The starting design is a 124-residue nanobody that sits against a helical surface of its target, an MG284/MPN403 family protein from Ureaplasma.

Target sequence: MPVITPKVAQIRTIFQEYKKARHQLKALDIINEYSPSIATNVTQSIKWSKTLVEYTQIILNNMSREGSEILTHLYINEFQAKQLNYSPSSFYVKHKKAVDEFISLLNIYPSFAEKLFPNTPIIF

Starting nanobody: QVQLVESGGGLVQAGDSLRLACAASGITVFDYAMGWFRQAPGKEREYIARISPAIPTTYYADSVKGRYTISRDNAKNTAYLQMNSLKPEDTANYYCAASSTVGGRSSEDWYDYWGQGTQVTVSS

Here is the predicted structure of the unmutated complex.
């Protein structure tokens, strides 16, 4: 497990919410197959889930490839750090860079960041 | 074990339409970025299109924008490439690809799994 700093805690929160949002969207896809009228009635609660997934994916797509791969494997695919083929010291440096990069890009979308952390400023 | 199997290629005349399918096993097309690439004889593999996980945001290379449509059917676990207004220069082997990195992009380096390819030949 990487060192838990304030930025790492924010990243873990964002990707936990991202995974929850993807689970909700997958459940809606199944409901829509069974009963389209019920799926229509839940769309308002899903609107945030679509926004969260969309913007998180946009940020990951505009990061460096290495940074995006580190965050995706570690926080979405739940690989352990040792599975990422880095030495411990190299992992520390590259993981910090990836986290800084993600948060820097998140600042381009302040209304999205505010909805994620309504009472907490984004740590830079 | 991940397998991507393309189908739907063949010989067509200029101006025709063709739909390629990519049946997936070992992964869920809902959860992966899916992409299509092509390779003409003597050329490097060229990015064509991709579709994001969960939310179907689609992206296209300029060479095919307006003529091609990428989609997926989550119930059939299959990705599709609809090709309209085909030209002789569209003649190529077409490959389906999948990325476990949700940041999937236009570079083939982002894709972990590849199909065997299906040949599309467009005669004048």
């Amino acid at each position: 497990m990487p060192v838990i700093t304030p930025k790492v805690a924010q990243i873990r929160t964002i990707f936990q919410e991202y995974k929850k949002a993807r689970h909700q969207l997958k459940a809606l896809d199944i409901i829509n197959e069974y009963s389209p009228s019920i799926a229509t009635n839940v769309t308002q609660s899903i609107k945030w889930s679509k926004t969260l997934v969309e913007y998180t994916q946009i940020i990951l797509n505009n990061m460096s490839r290495e940074g995006s791969e580190i965050l995706t494997h570690l926080y979405i695919n739940e690989f352990q750090a040792k599975q990422l083929n880095y030495s411990p010291s190299s992992f520390y440096v590259k993981h910090k860079k990836a986290v800084d990069e993600f948060i820097s890009l998140l600042n381009i979308y302040p209304s999205f960041a505010e909805k994620l952390f309504p009472n907490t400023p984004i740590i830079f | 074990q991940v397998q991507l199997v393309e189908s739907g290629g063949g010989l067509v005349q200029a101006g025709d339409s063709l739909r390629l399918a990519c049946a997936a096993s070992g992964i869920t097309v809902f959860d992966y970025a899916m992409g299509w690439f092509r390779q003409a004889p003597g050329k490097e593999r060229e990015y064509i299109a991709r579709i994001s996980p969960a939310i179907p945001t689609t992206y296209y290379a300029d060479s095919v924008k307006g003529r091609y449509t990428i989609s997926r059917d989550n119930a059939k676990n299959t990705a599709y490439l609809q090709m309209n207004s085909l030209k002789p220069e569209d003649t190529a082997n077409y490959y389906c690809a999948a990325s476990s990195t949700v940041g999937g992009r236009s570079s083939e380096d982002w894709y972990d799994y590849w199909g065997q390819g299906t040949q599309v030949t467009v005669s004048s």

Numbering runs sequentially along each chain and follows no antibody scheme. All structures here are computed, and every change in binding is a model's prediction rather than a measurement.

All three binding loops take part. CDR1 lies against target R22, L25 and K26, with framework residue N74 hydrogen bonding to target D29 nearby. CDR2 covers target K50, V53, E54 and Q57. CDR3 stretches from target L60 and N61 across R65, S68 and E69 to I76. Each swap changes the nanobody and is made on the best design so far.

We begin with F30L. In CDR1, F30 rests against target L25 and K26. The predicted binding of this variant is weaker than that of the starting design. The model cannot place it reliably, so there are no new contacts to read. Leucine is still hydrophobic, which suggests that the size or flat face of the ring matters here.

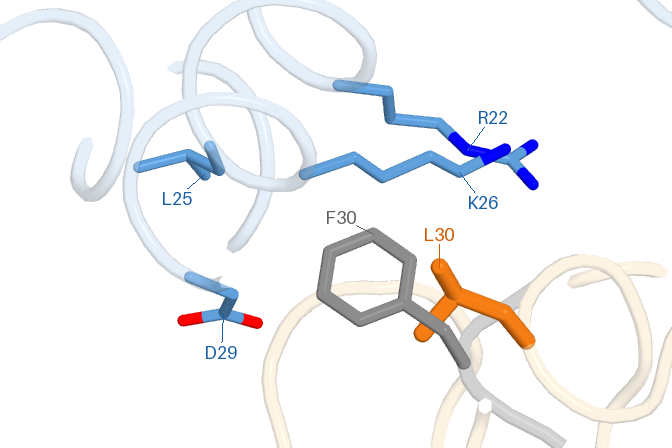
F30L beside target R22, L25, K26 and D29, with the old side chain in gray, the new one in orange and target residues in blue. Dashes in these pictures mark polar contacts in a single prediction; the text goes by what most predictions agree on, which may be fewer bonds.

Next is D31S/S100A. D31 forms salt bridges with target R22 and K26 and a backbone hydrogen bond to R22, while S100 in CDR3 only grazes target T72, H73 and N77. The nanobody is expected to bind less avidly, and its position becomes uncertain. Removing an acid from between basic side chains is the likelier cause, although the swaps are not separated.

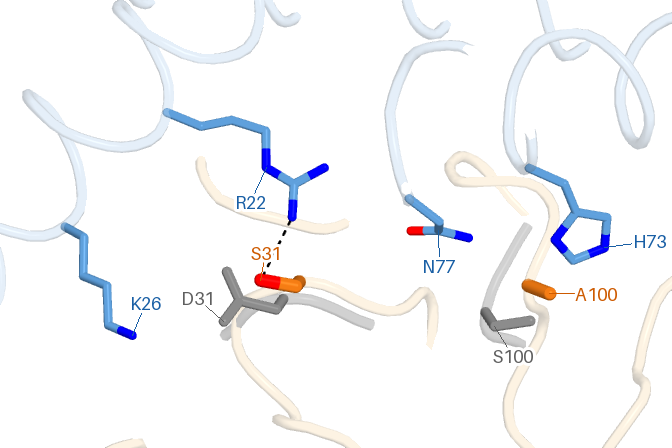
D31S/S100A with target R22, K26, H73 and N77.

In P53R/S100T, the lightly engaged S100 changes together with P53 of CDR2, which lies against target Q57 and makes a backbone hydrogen bond to it. Predicted binding is greatly reduced, and no dependable pose emerges. Proline restricts a loop's shape, so replacing it may loosen CDR2, and arginine would bring positive charge near target R22. The threonine may also contribute.

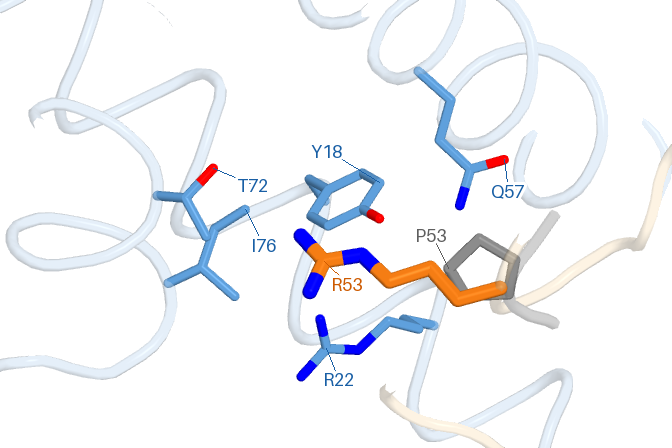
P53R with target Y18, R22, Q57, T72 and I76.

I55E changes a CDR2 residue that nestles among target K50, V53 and E54. Its computed binding is weaker than that of the starting design, with no settled placement. A carboxylate probably suits this spot poorly: despite the nearby lysine, it would face a hydrophobic valine and another acid.

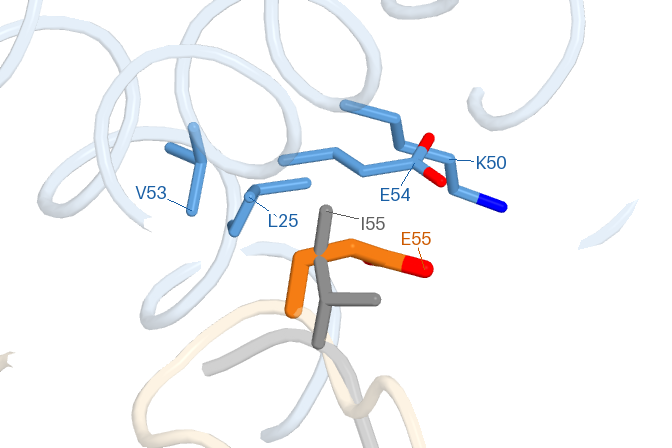
I55E with target L25, K50, V53 and E54.

D112N replaces a CDR3 aspartate that has no lasting contact with the target. The nanobody is predicted to bind more avidly, and this becomes the best design so far. N112 just reaches target E69, while the binder's S100 gains a hydrogen bond to E69 and its W110 settles against target N61. Asparagine keeps the shape of aspartate without the charge, so it plausibly relieves repulsion from E69. Notice that a residue can matter without touching the target.

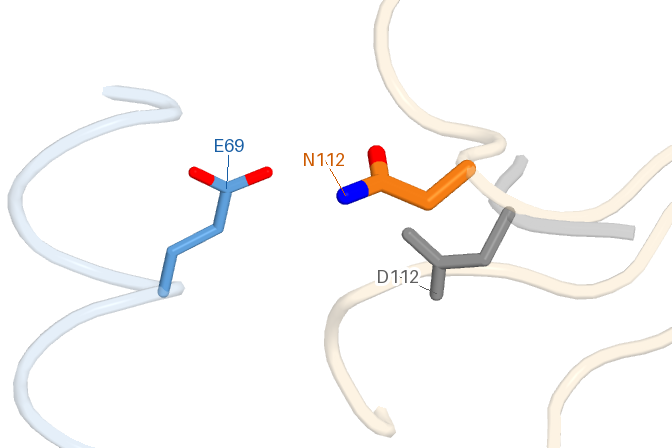
D112N with target E69.

On that background comes G104R, at a CDR3 glycine that makes a backbone hydrogen bond to target N61. Modelled binding is reduced. The arginine only brushes N61 and that bond disappears. Although D31 picks up a backbone hydrogen bond to target R22, the binder loses the packing of P53 on target Q57 and of V102 on target I76, as well as the S100 bond to E69. A long, positive side chain near target R65 may unsettle the fit.

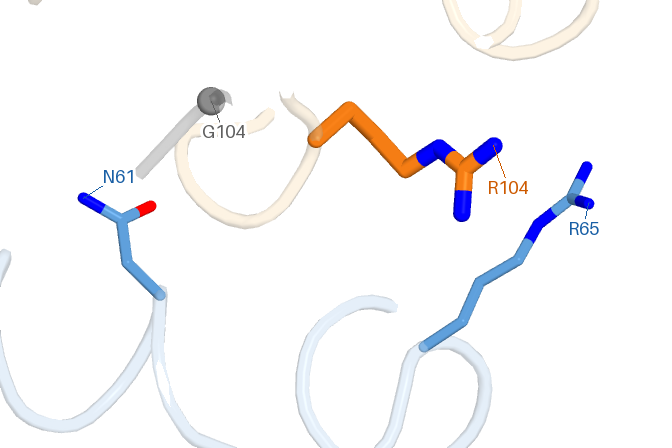
G104R with target N61 and R65.

I55K/V102M alters I55, now resting on target V53 and E54, and V102 of CDR3, resting on target I76. The predicted binding is far weaker than that of the best design so far, and the model finds no convincing arrangement. Lysine may put charge on a patch that prefers hydrocarbon, or methionine may be too long for its site.

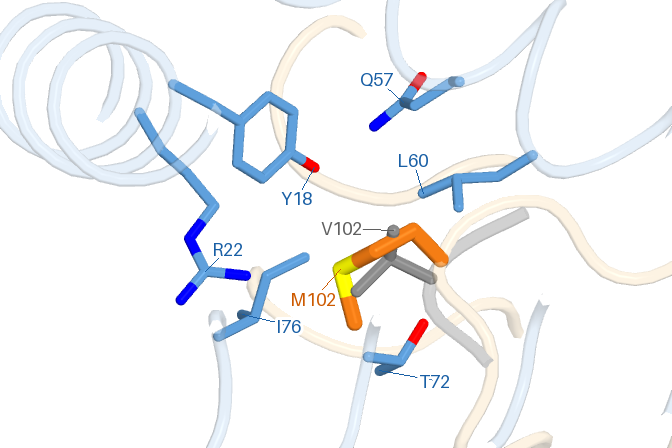
V102M with target Y18, R22, Q57, L60, T72 and I76.

I55V/R105A changes the same isoleucine along with R105, which lies against target N61 and hydrogen bonds to its backbone. The nanobody is expected to bind more avidly, so both swaps join D112N. V55 keeps the packing on target V53 and E54, whereas A105 makes only slight contact with N61. Elsewhere, N74 packs against target D29 and V102 against target Q57, and the S100 bond to E69 is lost. Valine preserves a branched hydrophobic contact, and alanine may ease crowding or repulsion near target R65, but neither can be credited alone.

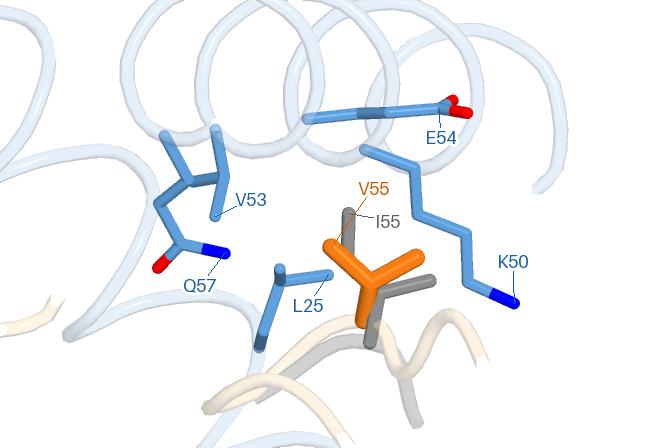
I55V with target L25, K50, V53, E54 and Q57.

Now take S52Q/G104D. S52 in CDR2 skims target Q57, and G104 has its backbone hydrogen bond to target N61. Predicted binding is enhanced, and both swaps are carried forward. Q52 still only skims Q57, while D104 trades the backbone bond for packing against N61. The binder's R50 now hydrogen bonds to N61, its Y59 leans on that same residue, and its A54 meets target R22. W110 comes away from target N61 and S68. The gain may come from CDR2 closing in around N61, perhaps helped by an acid near target R65, though the share of each swap is unknown.

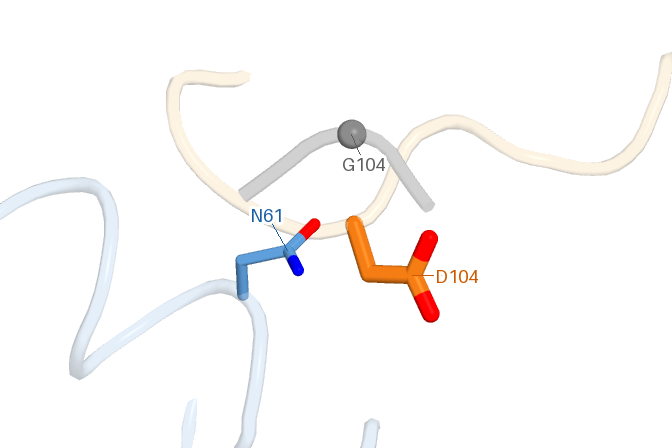
G104D with target N61.

F30D/D104R replaces the ring lying on target L25, K26 and D29 and the aspartate lying on target N61. This variant's computed binding is far weaker than that of the best design so far, and its pose is unreliable. Aspartate at 30 gives up hydrophobic cover and approaches the acidic D29, while arginine at 104 has already been unfavorable once. Either could account for the drop.

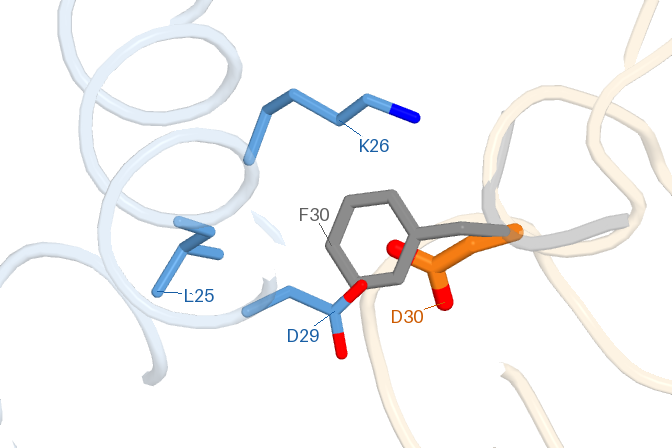
F30D, overlaid on the earlier design's pose, with target L25, K26 and D29.

D31W/G103N changes D31, the salt-bridge partner of target R22 and K26, and G103, which lightly touches target L60, N61 and S68. The nanobody is predicted to bind much less avidly. W31 lies on target R22, H23 and K26, but the salt bridges and backbone bond are gone. N103 packs against target S68 and hydrogen bonds to it. V102 reaches target L60, D104 exchanges its packing on N61 for a backbone bond, and A54 leaves R22. The new contacts probably cannot repay the lost charge pairing, although giving up a flexible glycine may cost something too.

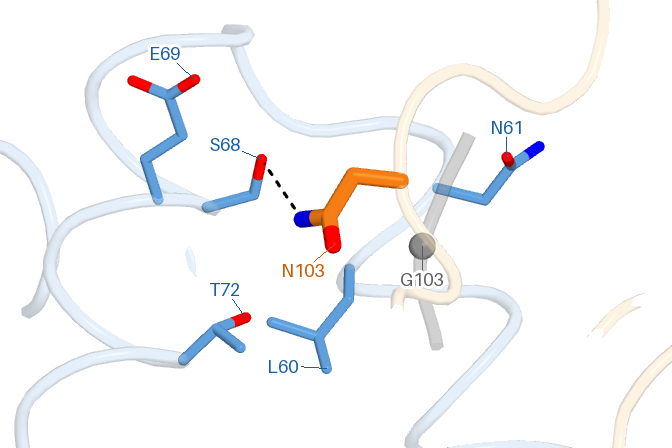
G103N with target L60, N61, S68, E69 and T72.

P53Q/V55H acts on CDR2, where P53 lies against target R22 and Q57 and V55 against target V53 and E54. Modelled binding is sharply reduced. Yet Q53 keeps the R22 contact and the backbone bond to Q57, losing only the packing on Q57. H55 adds target K50 to the valine's contacts, and V102 reaches target L60. These contacts do not explain so large a fall. Lost loop rigidity or a poorly fitting histidine are possibilities.

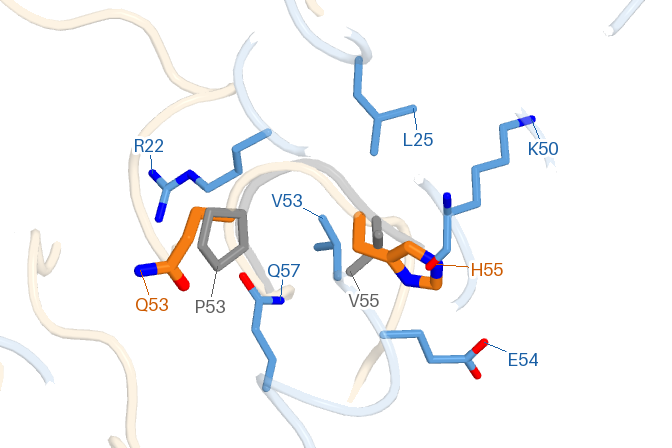
P53Q/V55H with target R22, L25, K50, V53, E54 and Q57.

D104R on its own replaces the aspartate resting on target N61. Its predicted binding is far weaker than that of the best design so far. R104 scarcely meets N61, and the binder's R50 loses its hydrogen bond there, although V102 gains target L60. Arginine has now done worse than both glycine and aspartate as a single swap, which fits a site that tolerates little bulk or positive charge. It also means the result of F30D/D104R says little about F30D itself.

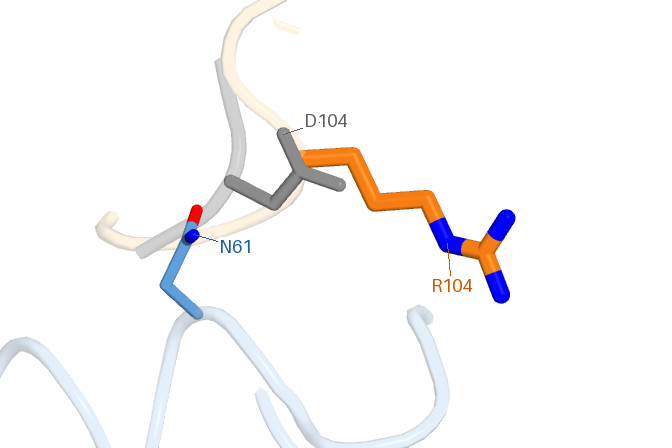
D104R with target N61.

P53K/D109N changes the proline against target R22 and Q57, together with D109 of CDR3, which forms a salt bridge with target R65. The nanobody is expected to bind much less avidly, and it cannot be positioned with confidence. Lysine would remove the proline's constraint and add positive charge near R22. Asparagine would remove the charge that pairs with R65, a different situation from position 112, where the nearest target partner is an acid. Both are plausible costs.

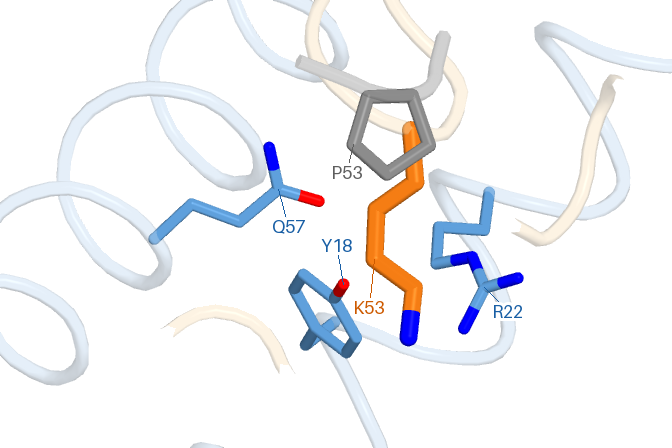
P53K with target Y18, R22 and Q57.

In Y59D/D109V, the same salt-bridging aspartate changes along with Y59, the CDR2 ring against target N61. Computed binding is greatly reduced. D59 makes no lasting contact, and V109 touches target R65 but cannot pair with its charge. D104 also slips off N61. V102 gains target L60 once again, so that contact is evidently no sign of improvement. The likely cost is losing hold of N61 and R65 together.

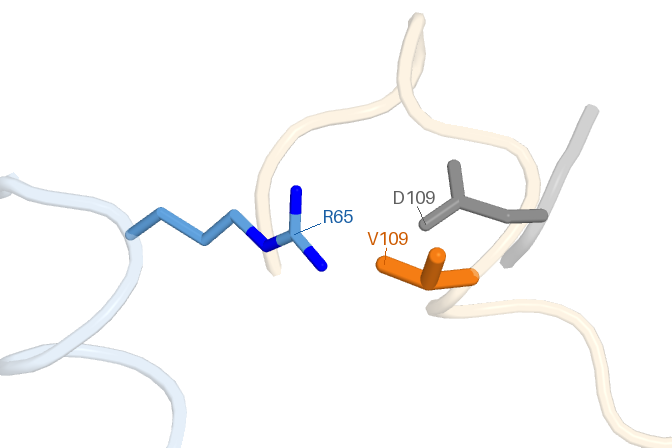
D109V with target R65.

V55S/T57K changes V55, on target V53 and E54, and the binder's T57, which hydrogen bonds to target E54. The predicted binding is weaker than that of the best design so far. S55 only grazes target V53 and Q57, and K57 finds no steady partner, even with an acid nearby. Lost hydrophobic packing and the lost hydrogen bond may both contribute.

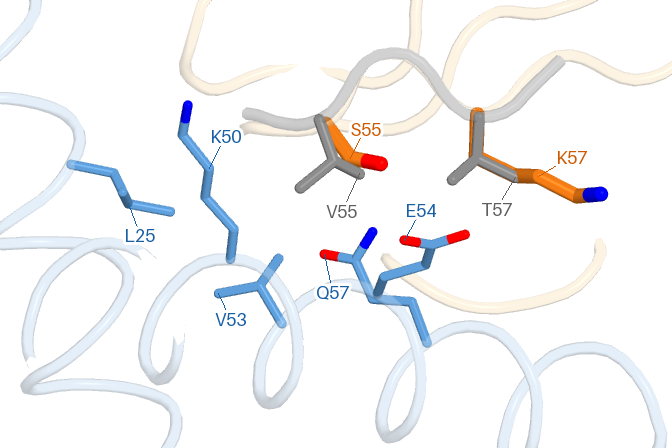
V55S/T57K with target L25, K50, V53, E54 and Q57.

The best design overall therefore carries S52Q/I55V/G104D/R105A/D112N. It is predicted to bind far better than the start, with moderate confidence in the modelled interface.

Final nanobody: QVQLVESGGGLVQAGDSLRLACAASGITVFDYAMGWFRQAPGKEREYIARIQPAVPTTYYADSVKGRYTISRDNAKNTAYLQMNSLKPEDTANYYCAASSTVGDASSEDWYNYWGQGTQVTVSS

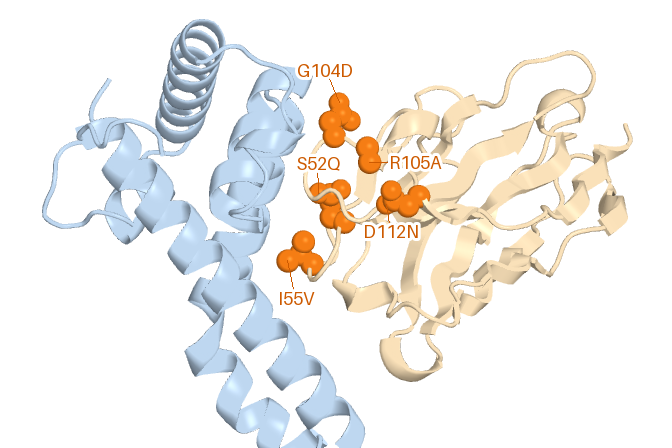
The whole final complex, with the target in pale blue, the nanobody in pale orange and the side chains that differ from the start as orange spheres.

For this target, the predictions favor acids facing its basic residues: binder D31 against target R22 and K26, and binder D109 against target R65. They favor an aromatic ring at binder position 30 over target L25 and K26, proline at 53 against target Q57, and a branched hydrophobic residue at 55 on target V53 and E54, with T57 hydrogen bonding beside it. Around target N61, the preferred design gathers binder R50, Y59 and D104 and leaves position 105 small. Near target E69, neutral asparagine at 112 is preferred to aspartate.

The clearest things to avoid, each shown by a single swap, are leucine at 30, glutamate at 55 and arginine at 104. Replacing D31, P53 or D109, or putting other polar residues at 55, also looks unfavorable, though that evidence comes from paired swaps. Throughout, the predictions favor matched charge and compact packing over larger side chains that simply touch more of the target.